The binder covers a largely helical surface of the toxin RelE from Weissella confusa. One helix exposes a long row of acidic side chains with a few hydrophobic ones among them, and a short segment from earlier in the chain lies alongside.

Target: MEEQLTFPDGLKPVLPNVFLSRVTRFIADNDLKDISEDIYDELEAAVDFLAETNTLPPEYKLHLLVKQPWLGYLEFHLFDDILIIAKYNNRQNTFKFLWIKTHEELHDGNIE

Starting antibody Fv: VH: QVQLQHSGGGLEQPGGSLRISCAASGFDLDIFAMSWVRQAPGKGLQWVSTIRRIGGSTHYADSVRGRFTVSRDTSKNMVYLQMNSLRVEDTALYYCVKLGSLSDFWGQGTLVTVSS VL: DIQMTQSPATLSVSPGETVTLSCRASQSVSNKLAWYRHKAGQAPMILVSGASNLASGAPARFSGSGYGTEFTLTITSLQSEDFAVYYCLQYNSRSYTFGQGTKVEVK

Here is the predicted structure of the unmutated complex.
Amino acid sequence: MEEQLTFPDGLKPVLPNVFLSRVTRFIADNDLKDISEDIYDELEAAVDFLAETNTLPPEYKLHLLVKQPWLGYLEFHLFDDILIIAKYNNRQNTFKFLWIKTHEELHDGNIE
Amino acid sequence: QVQLQHSGGGLEQPGGSLRISCAASGFDLDIFAMSWVRQAPGKGLQWVSTIRRIGGSTHYADSVRGRFTVSRDTSKNMVYLQMNSLRVEDTALYYCVKLGSLSDFWGQGTLVTVSS
Amino acid sequence: DIQMTQSPATLSVSPGETVTLSCRASQSVSNKLAWYRHKAGQAPMILVSGASNLASGAPARFSGSGYGTEFTLTITSLQSEDFAVYYCLQYNSRSYTFGQGTKVEVK
Repeated sequence: MEEQLTFPDGLKPVLPNVFLSRVTRFIADNDLKDISEDIYDELEAAVDFLAETNTLPPEYKLHLLVKQPWLGYLEFHLFDDILIIAKYNNRQNTFKFLWIKTHEELHDGNIE
Repeated sequence: QVQLQHSGGGLEQPGGSLRISCAASGFDLDIFAMSWVRQAPGKGLQWVSTIRRIGGSTHYADSVRGRFTVSRDTSKNMVYLQMNSLRVEDTALYYCVKLGSLSDFWGQGTLVTVSS
Repeated sequence: DIQMTQSPATLSVSPGETVTLSCRASQSVSNKLAWYRHKAGQAPMILVSGASNLASGAPARFSGSGYGTEFTLTITSLQSEDFAVYYCLQYNSRSYTFGQGTKVEVK
């Protein structure tokens, strides 16, 4: 049984404007306009779970990435091929959303 | 401490318009979706509308679509419901609330009465 | 809109009993289902979200289960504050829907 990542109480989800811009561009680049509302719904659900339970339900498959260039980042699934890349800051107890990518885009990897 | 302060309710005639509002404190509207829920006298809870944080989309129950508009002003931490073409069946106690969370936040609501 | 049907409409029971309330959706809502307790003169109180996740501040005697179209709320050892109306809410679609409510009243 895979152990679920859990964070200290008071976890703060952070959605920077640059991340929100990346979501808009991701939807356009991947021709996903027809499911854009479903993507937004699932992002908000993930934010609600993180803020209220300090973790995500198991179906999101939250885990640490262990390969370059993503070593030390977190990943979870909104859908089968729609991935969120995030970073946890233990000093501030924040869960910062950074990228939205497909598996293929993740392997092409630019980490800046 | 989270608080939701409602205002703008009152009496209106059918066909009239009214705007109700909700001021949040201790709660950042930039992060969470907010909903309007109403309860008519002697009736159950009815979802009215939701405004989403991500993407900014708005959603409405069939009974109010085209007549009501939900909006927000994040600089004032406010949510609004503009109600046009009011009908008698819109008479209810209106709440703004965060639904579907493990901790919900409700205020006292504001009463809207529509009668001739 | 997705229709949410609750049963029974009214339940007459004694304190200390265990009860099970049902909620059925007209189409799948996955696990996006919440349960509320609503006592007259008070704001609704969330009990369960995500079908089975006990809400912060909800008593441990409440438990939820289900997925898709069929959901239940179980209350073990009913207390005086539990005589109230219970609502299920689906939040899976872009429009949300409450059930019509189940009234739990003292026998």

Every structure and effect here is computed by comparing predicted interfaces, and none is measured. Binder residues carry VH or VL and are numbered sequentially along each chain, while unprefixed residues belong to the target. Each candidate is built on the baseline, the best design so far.

## Candidate 1: VH 55

Q: Is complex formation predicted to be favoured or disfavoured by VH G55→L?

A: Disfavoured. This CDR-H2 glycine only grazes Y40. With leucine, no reliable binding geometry emerges, so contacts cannot explain the loss. The loop may need glycine's small size or flexibility. The baseline stays.

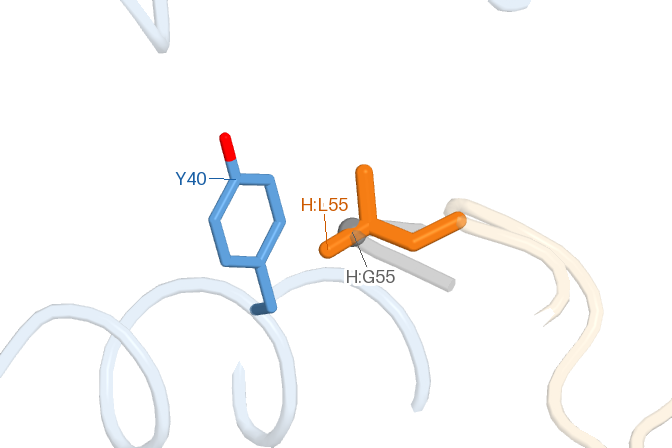
VH G55→L beside target Y40, with the old side chain gray, the new one orange and the target's residues blue. Here and below, any dashes link polar atoms that lie close in one sampled model; some don't hold up in repeat predictions, and the text doesn't count them.

## Candidate 2: VL 53

Q: Where does VL N53→I stand against the baseline in predicted binding?

A: About level. The CDR-L2 asparagine brushes F49, and isoleucine rests against it. The hydrophobic pairing is reasonable but brings no clear gain, so it is not kept.

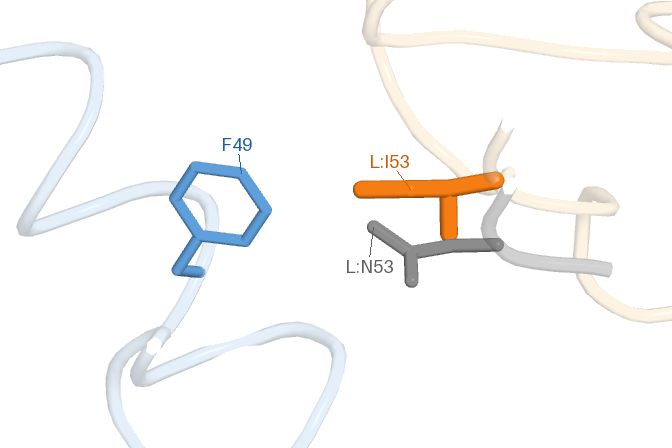
VL N53→I with target F49.

## Candidate 3: VH 101

Q: What would you expect VH S101→A to do to binding strength?

A: It is predicted to strengthen it. The CDR-H3 serine has no lasting contact, whereas alanine nestles against D48 and F49 and hydrogen-bonds to E52 through its backbone. Shedding the hydroxyl probably lets the loop sit closer. This becomes the baseline.

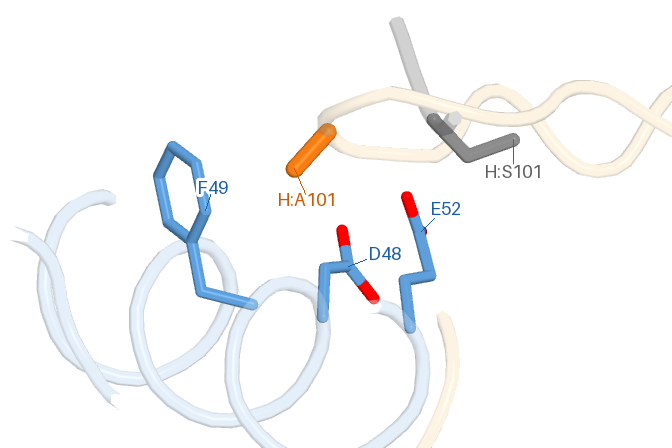
VH S101→A with target D48, F49 and E52.

## Candidate 4: VL 91 and 93

Q: Is predicted binding stronger or weaker with VL Y91→H + VL S93→N?

A: Stronger. Neither CDR-L3 position holds a contact with the target before or after, so the contacts leave the gain unexplained. Both replacements carry forward.

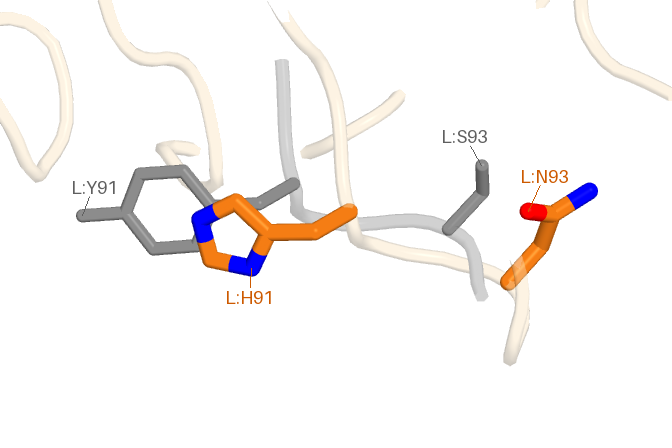
VL Y91→H + VL S93→N, with no target residue near enough to draw.

## Candidate 5: VH 54 and 101

Q: Is VH I54→V + VH A101→Y neutral for predicted binding?

A: No, it is strongly detrimental. In CDR-H2, isoleucine lies against L15, Y40, L43 and E44, while the shorter valine only skims L20. Tyrosine trades alanine's contacts for packing against A45 and a backbone hydrogen bond to D48. Lost hydrophobic contact and added bulk could each contribute. Neither replacement is kept.

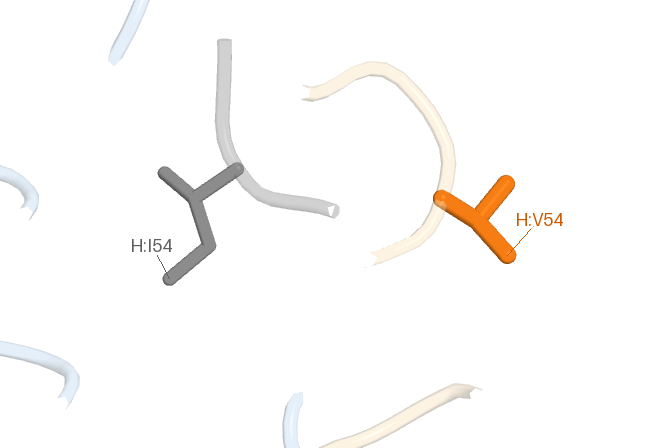
VH I54→V, with the old binder laid onto the new pose and no target residue near enough to draw.

## Candidate 6: VH 32

Q: Do the predictions favour or disfavour the complex with VH F32→R?

A: They favour it. The CDR-H1 phenylalanine touches V47 and A51, whereas arginine lies along D48 and E52 and forms salt bridges to both. Matching these charges apparently outweighs the loss of the VH K98 bridge to E52 and of VH A101's contacts with F49 and E52. This is the new baseline.

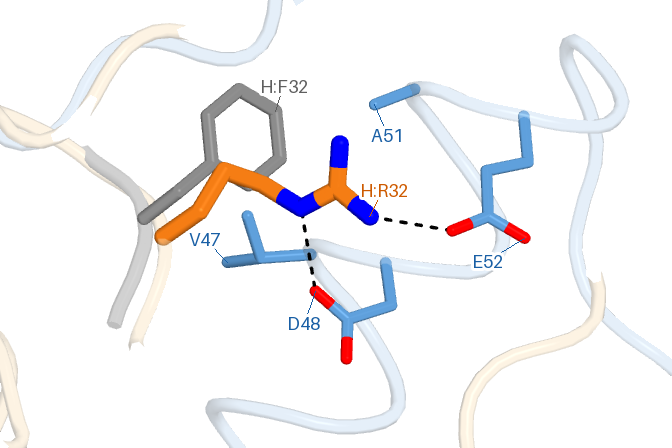
VH F32→R with target V47, D48, A51 and E52.

## Candidate 7: VL 92

Q: How does VL N92→F compare with the baseline in modelled binding?

A: It falls far behind. The CDR-L3 asparagine lightly touches D38, and phenylalanine finds no stable partner. The VL K32 salt bridge to D41 and the VL N93 hydrogen bond to D38 also disappear, suggesting that the ring disturbs this polar patch. It is dropped.

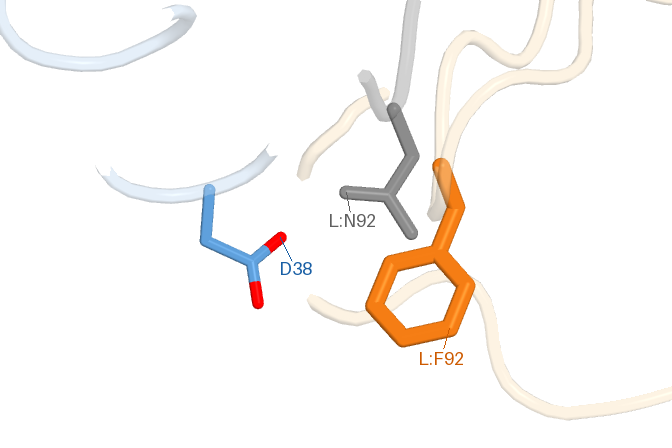
VL N92→F with target D38.

## Candidate 8: VH 55 and 103

Q: What is VH G55→F + VH S103→P expected to do to binding?

A: Weaken it greatly. In the baseline, the glycine grazes Y40 and the CDR-H3 serine's backbone hydrogen-bonds to E52. The candidate has no dependable pose, leaving the cause uncertain. Phenylalanine adds bulk, while proline restricts the backbone and lacks an amide hydrogen to donate. The baseline stays.

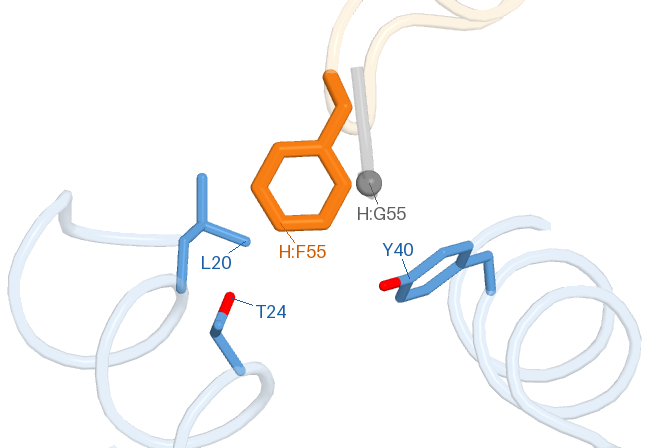
VH G55→F with target L20, T24 and Y40.

## Candidate 9: VH 103 and VL 93

Q: Stronger or weaker: which describes predicted binding with VH S103→E + VL N93→K?

A: Stronger. The asparagine now touches E37 and D41 and hydrogen-bonds to D38. Lysine keeps the E37 contact, forms a salt bridge with D38 and bonds to D41 through its backbone. Glutamate replaces serine's backbone bond with packing against E52, despite their like charges.

Elsewhere, VH R53 gains hydrogen bonds to L15 and N17, and VH A33 gains one to E44, while some other polar contacts lapse. Lysine looks the better chemical match, but neither replacement is tested alone. Both enter the baseline.

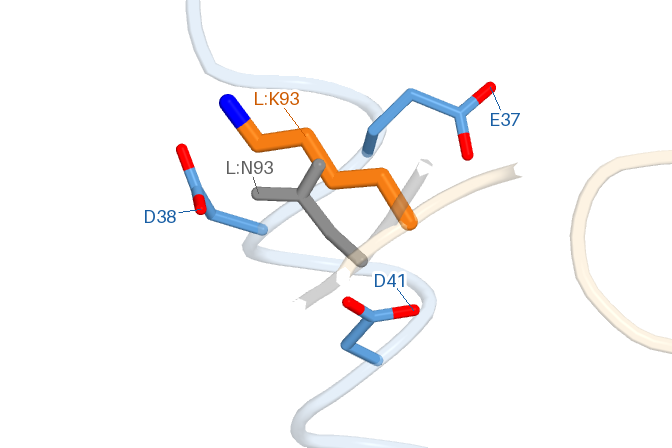
VL N93→K with target E37, D38 and D41.

## Candidate 10: VL 32 and 93

Q: Does VL K32→M + VL K93→G leave predicted binding unchanged?

A: No, it is highly detrimental. Methionine in CDR-L1 loses the salt bridge to E42. Glycine gives up lysine's hold on E37, D38 and D41, retaining only a faint touch on D41. VL R94 picks up bridges to D38 and D41, but these apparently cannot offset removing two positive charges. Both lysines stay.

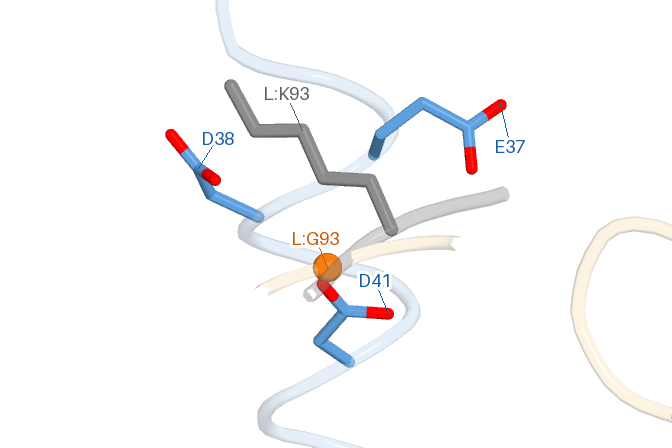
VL K93→G with target E37, D38 and D41.

## Candidate 11: VH 53

Q: Does VH R53→P favour or disfavour the predicted complex?

A: It disfavours it. This CDR-H2 arginine lies across L15 and L20 and hydrogen-bonds to N17 and the L15 backbone. Proline keeps none of this, probably because it has neither the reach nor the hydrogen-bond donors. Arginine stays.

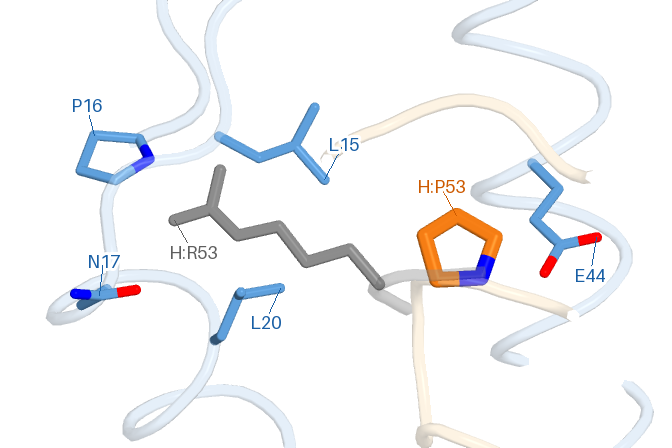
VH R53→P with target L15, P16, N17, L20 and E44.

## Candidate 12: VH 53 and 55

Q: Where do the predictions place VH R53→H + VH G55→L relative to the baseline?

A: Far behind. Histidine reduces arginine's contacts to a brush with L15. Leucine does settle against Y40, which glycine only grazes, but VH I31 loses L15 and VH A33 loses its bond to E44. Either replacement may contribute, and neither is kept.

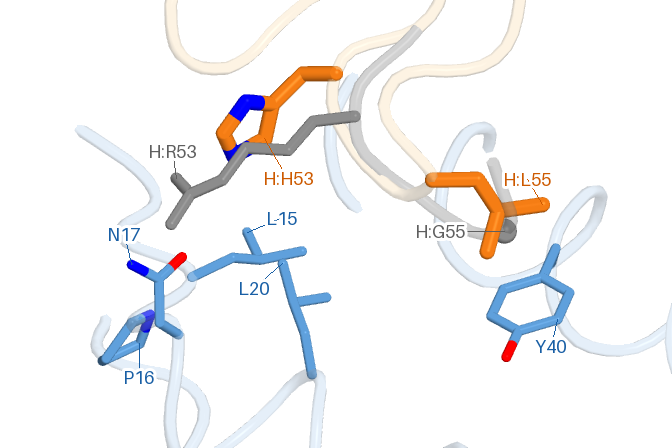
VH R53→H + VH G55→L with target L15, P16, N17, L20 and Y40.

## Candidate 13: VH 54 and 102

Q: What effect on binding would you expect from VH I54→V + VH L102→K?

A: The prediction is weaker binding. Valine still meets Y40 and L43 but loses L15. In CDR-H3, lysine preserves leucine's F49 contact and backbone bond to E52, yet its charge finds no salt bridge. Reduced hydrophobic burial is a plausible cause, though the two effects cannot be separated. The baseline stays.

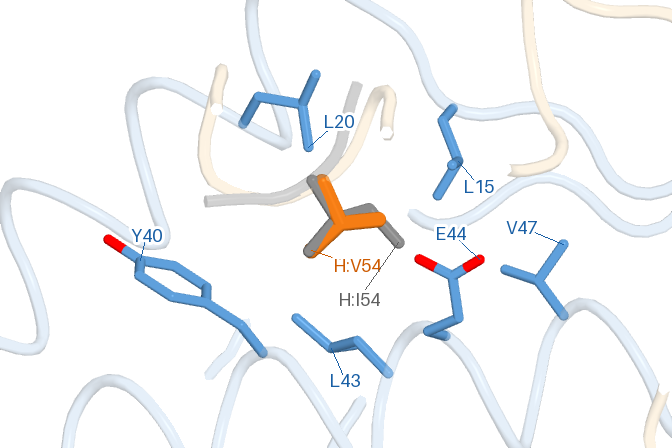
VH I54→V with target L15, L20, Y40, L43, E44 and V47.

## Candidate 14: VH 52

Q: Is VH R52→L predicted to bind more strongly or more weakly?

A: Much more weakly. The CDR-H2 arginine forms salt bridges with E37 and D41, whereas leucine merely leans on E44. Neighbouring VH R53 also loses its hold on L15, N17 and L20. The positive charge seems to anchor the whole loop, and it is retained.

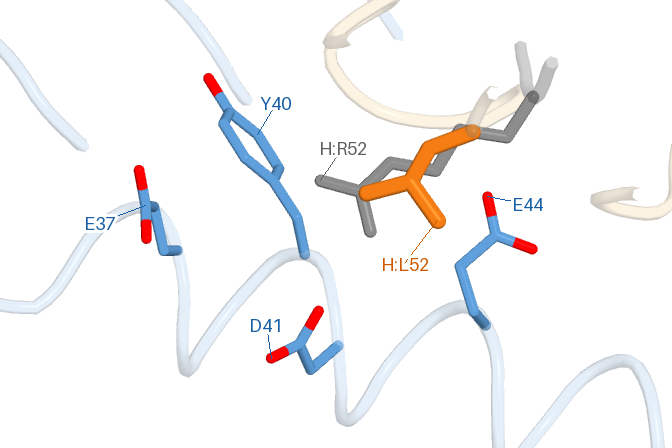
VH R52→L with target E37, Y40, D41 and E44.

## Candidate 15: VH 101

Q: Is VH A101→I a neutral change in modelled binding?

A: No, it is very detrimental. Alanine now touches only D48, and isoleucine adds F49 and a backbone bond to E52. However, VH R32 loses its packing against A51 and E52, and VH R53 its bond to L15. The branched side chain may gain local contact by displacing the wider interface. Alanine stays.

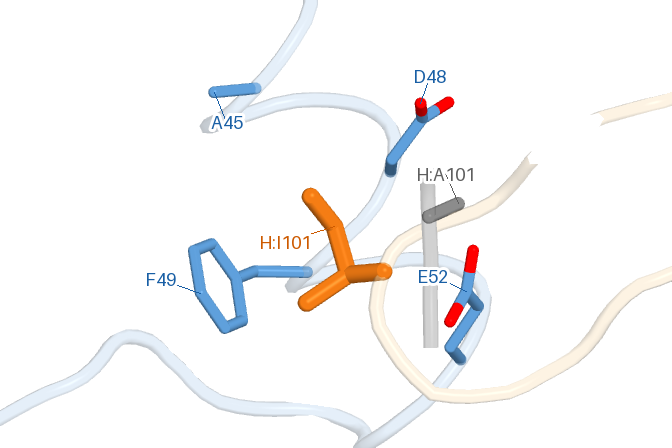
VH A101→I with target A45, D48, F49 and E52.

## Candidate 16: VH 31 and 101

Q: Is the computed complex favoured or disfavoured by VH I31→W + VH A101→H?

A: Strongly disfavoured. The CDR-H1 isoleucine rests against P13 and L15, while tryptophan lies against V14 and L15 and hydrogen-bonds to the P13 backbone. Histidine trades D48 for A45, F49 and a backbone bond to E52. Meanwhile VH R52 loses its bridge to E37, and VH A33 its bond to E44. One or both larger side chains may shift the fit, and neither is kept.

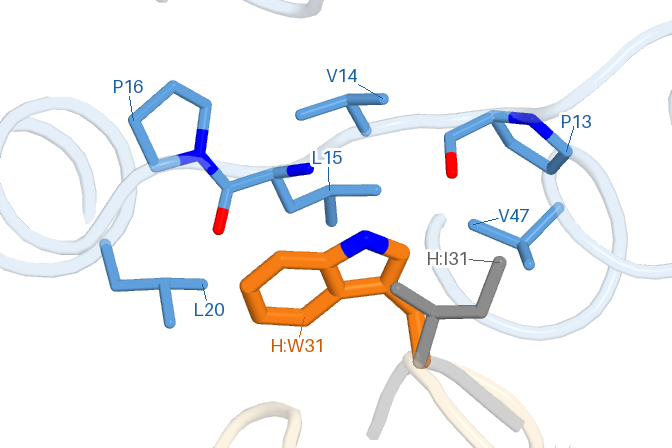
VH I31→W with target P13, V14, L15, P16, L20 and V47.

## Candidate 17: VH 53

Q: Is VH R53→G ahead of, behind or level with the baseline in predicted binding?

A: Far behind. Glycine loses all of arginine's contacts with L15, N17 and L20, and VH K98 loses its bridge to E44. As with proline and histidine, the likely shortfall is a long side chain that both packs and donates hydrogen bonds. The baseline stays.

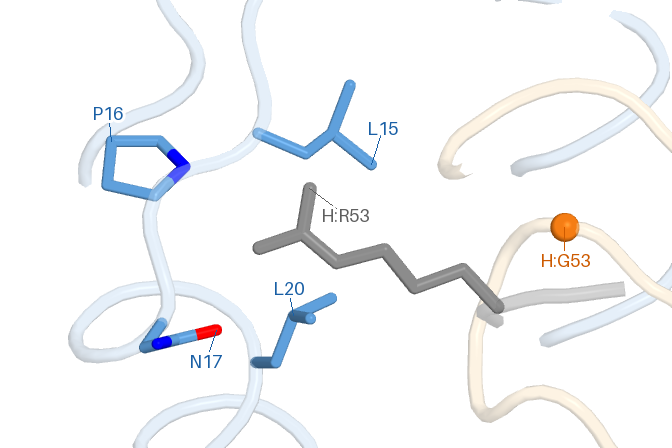
VH R53→G with target L15, P16, N17 and L20.

## What this target wants

The best design is candidate 9, predicted with a confident interface to bind far better than the start. It carries VH F32→R + VH S101→A + VH S103→E + VL Y91→H + VL S93→K, the last reached by way of asparagine.

Final design: VH: QVQLQHSGGGLEQPGGSLRISCAASGFDLDIRAMSWVRQAPGKGLQWVSTIRRIGGSTHYADSVRGRFTVSRDTSKNMVYLQMNSLRVEDTALYYCVKLGALEDFWGQGTLVTVSS VL: DIQMTQSPATLSVSPGETVTLSCRASQSVSNKLAWYRHKAGQAPMILVSGASNLASGAPARFSGSGYGTEFTLTITSLQSEDFAVYYCLQHNKRSYTFGQGTKVEVK

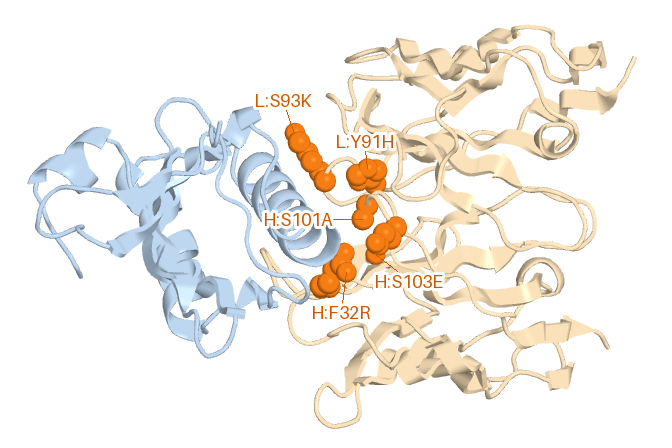
The whole final complex, with the target pale blue, the binder pale orange and the side chains that differ from the start as orange spheres.

The predictions favour positive side chains along the acidic helix. VH R32 pairs with D48 and E52, VH R52 with E37 and D41, and VH K98 with E44 and D48. VL K32, VL K93 and VL R94 meet E42, D38 and E37, respectively. Of these, only VH R32 and VH R52 are supported by single replacements. VH E103 is accommodated beside E52, with no evidence that its charge helps.

Beside the helix, the predictions favour a long hydrogen-bond donor at VH 53, where arginine reaches L15, N17 and L20. Aliphatic side chains supply the hydrophobic contacts: VH I31 against P13 and L15, VH I54 against L15, Y40 and L43, and VH L102 against F49.

They also favour staying small, with glycine at VH 55 and alanine at VH 101. Avoid bulk at those positions, phenylalanine at VL 92, and removing the arginines or lysines that engage the target. A replacement can gain contacts of its own and still weaken predicted binding when its neighbours lose theirs.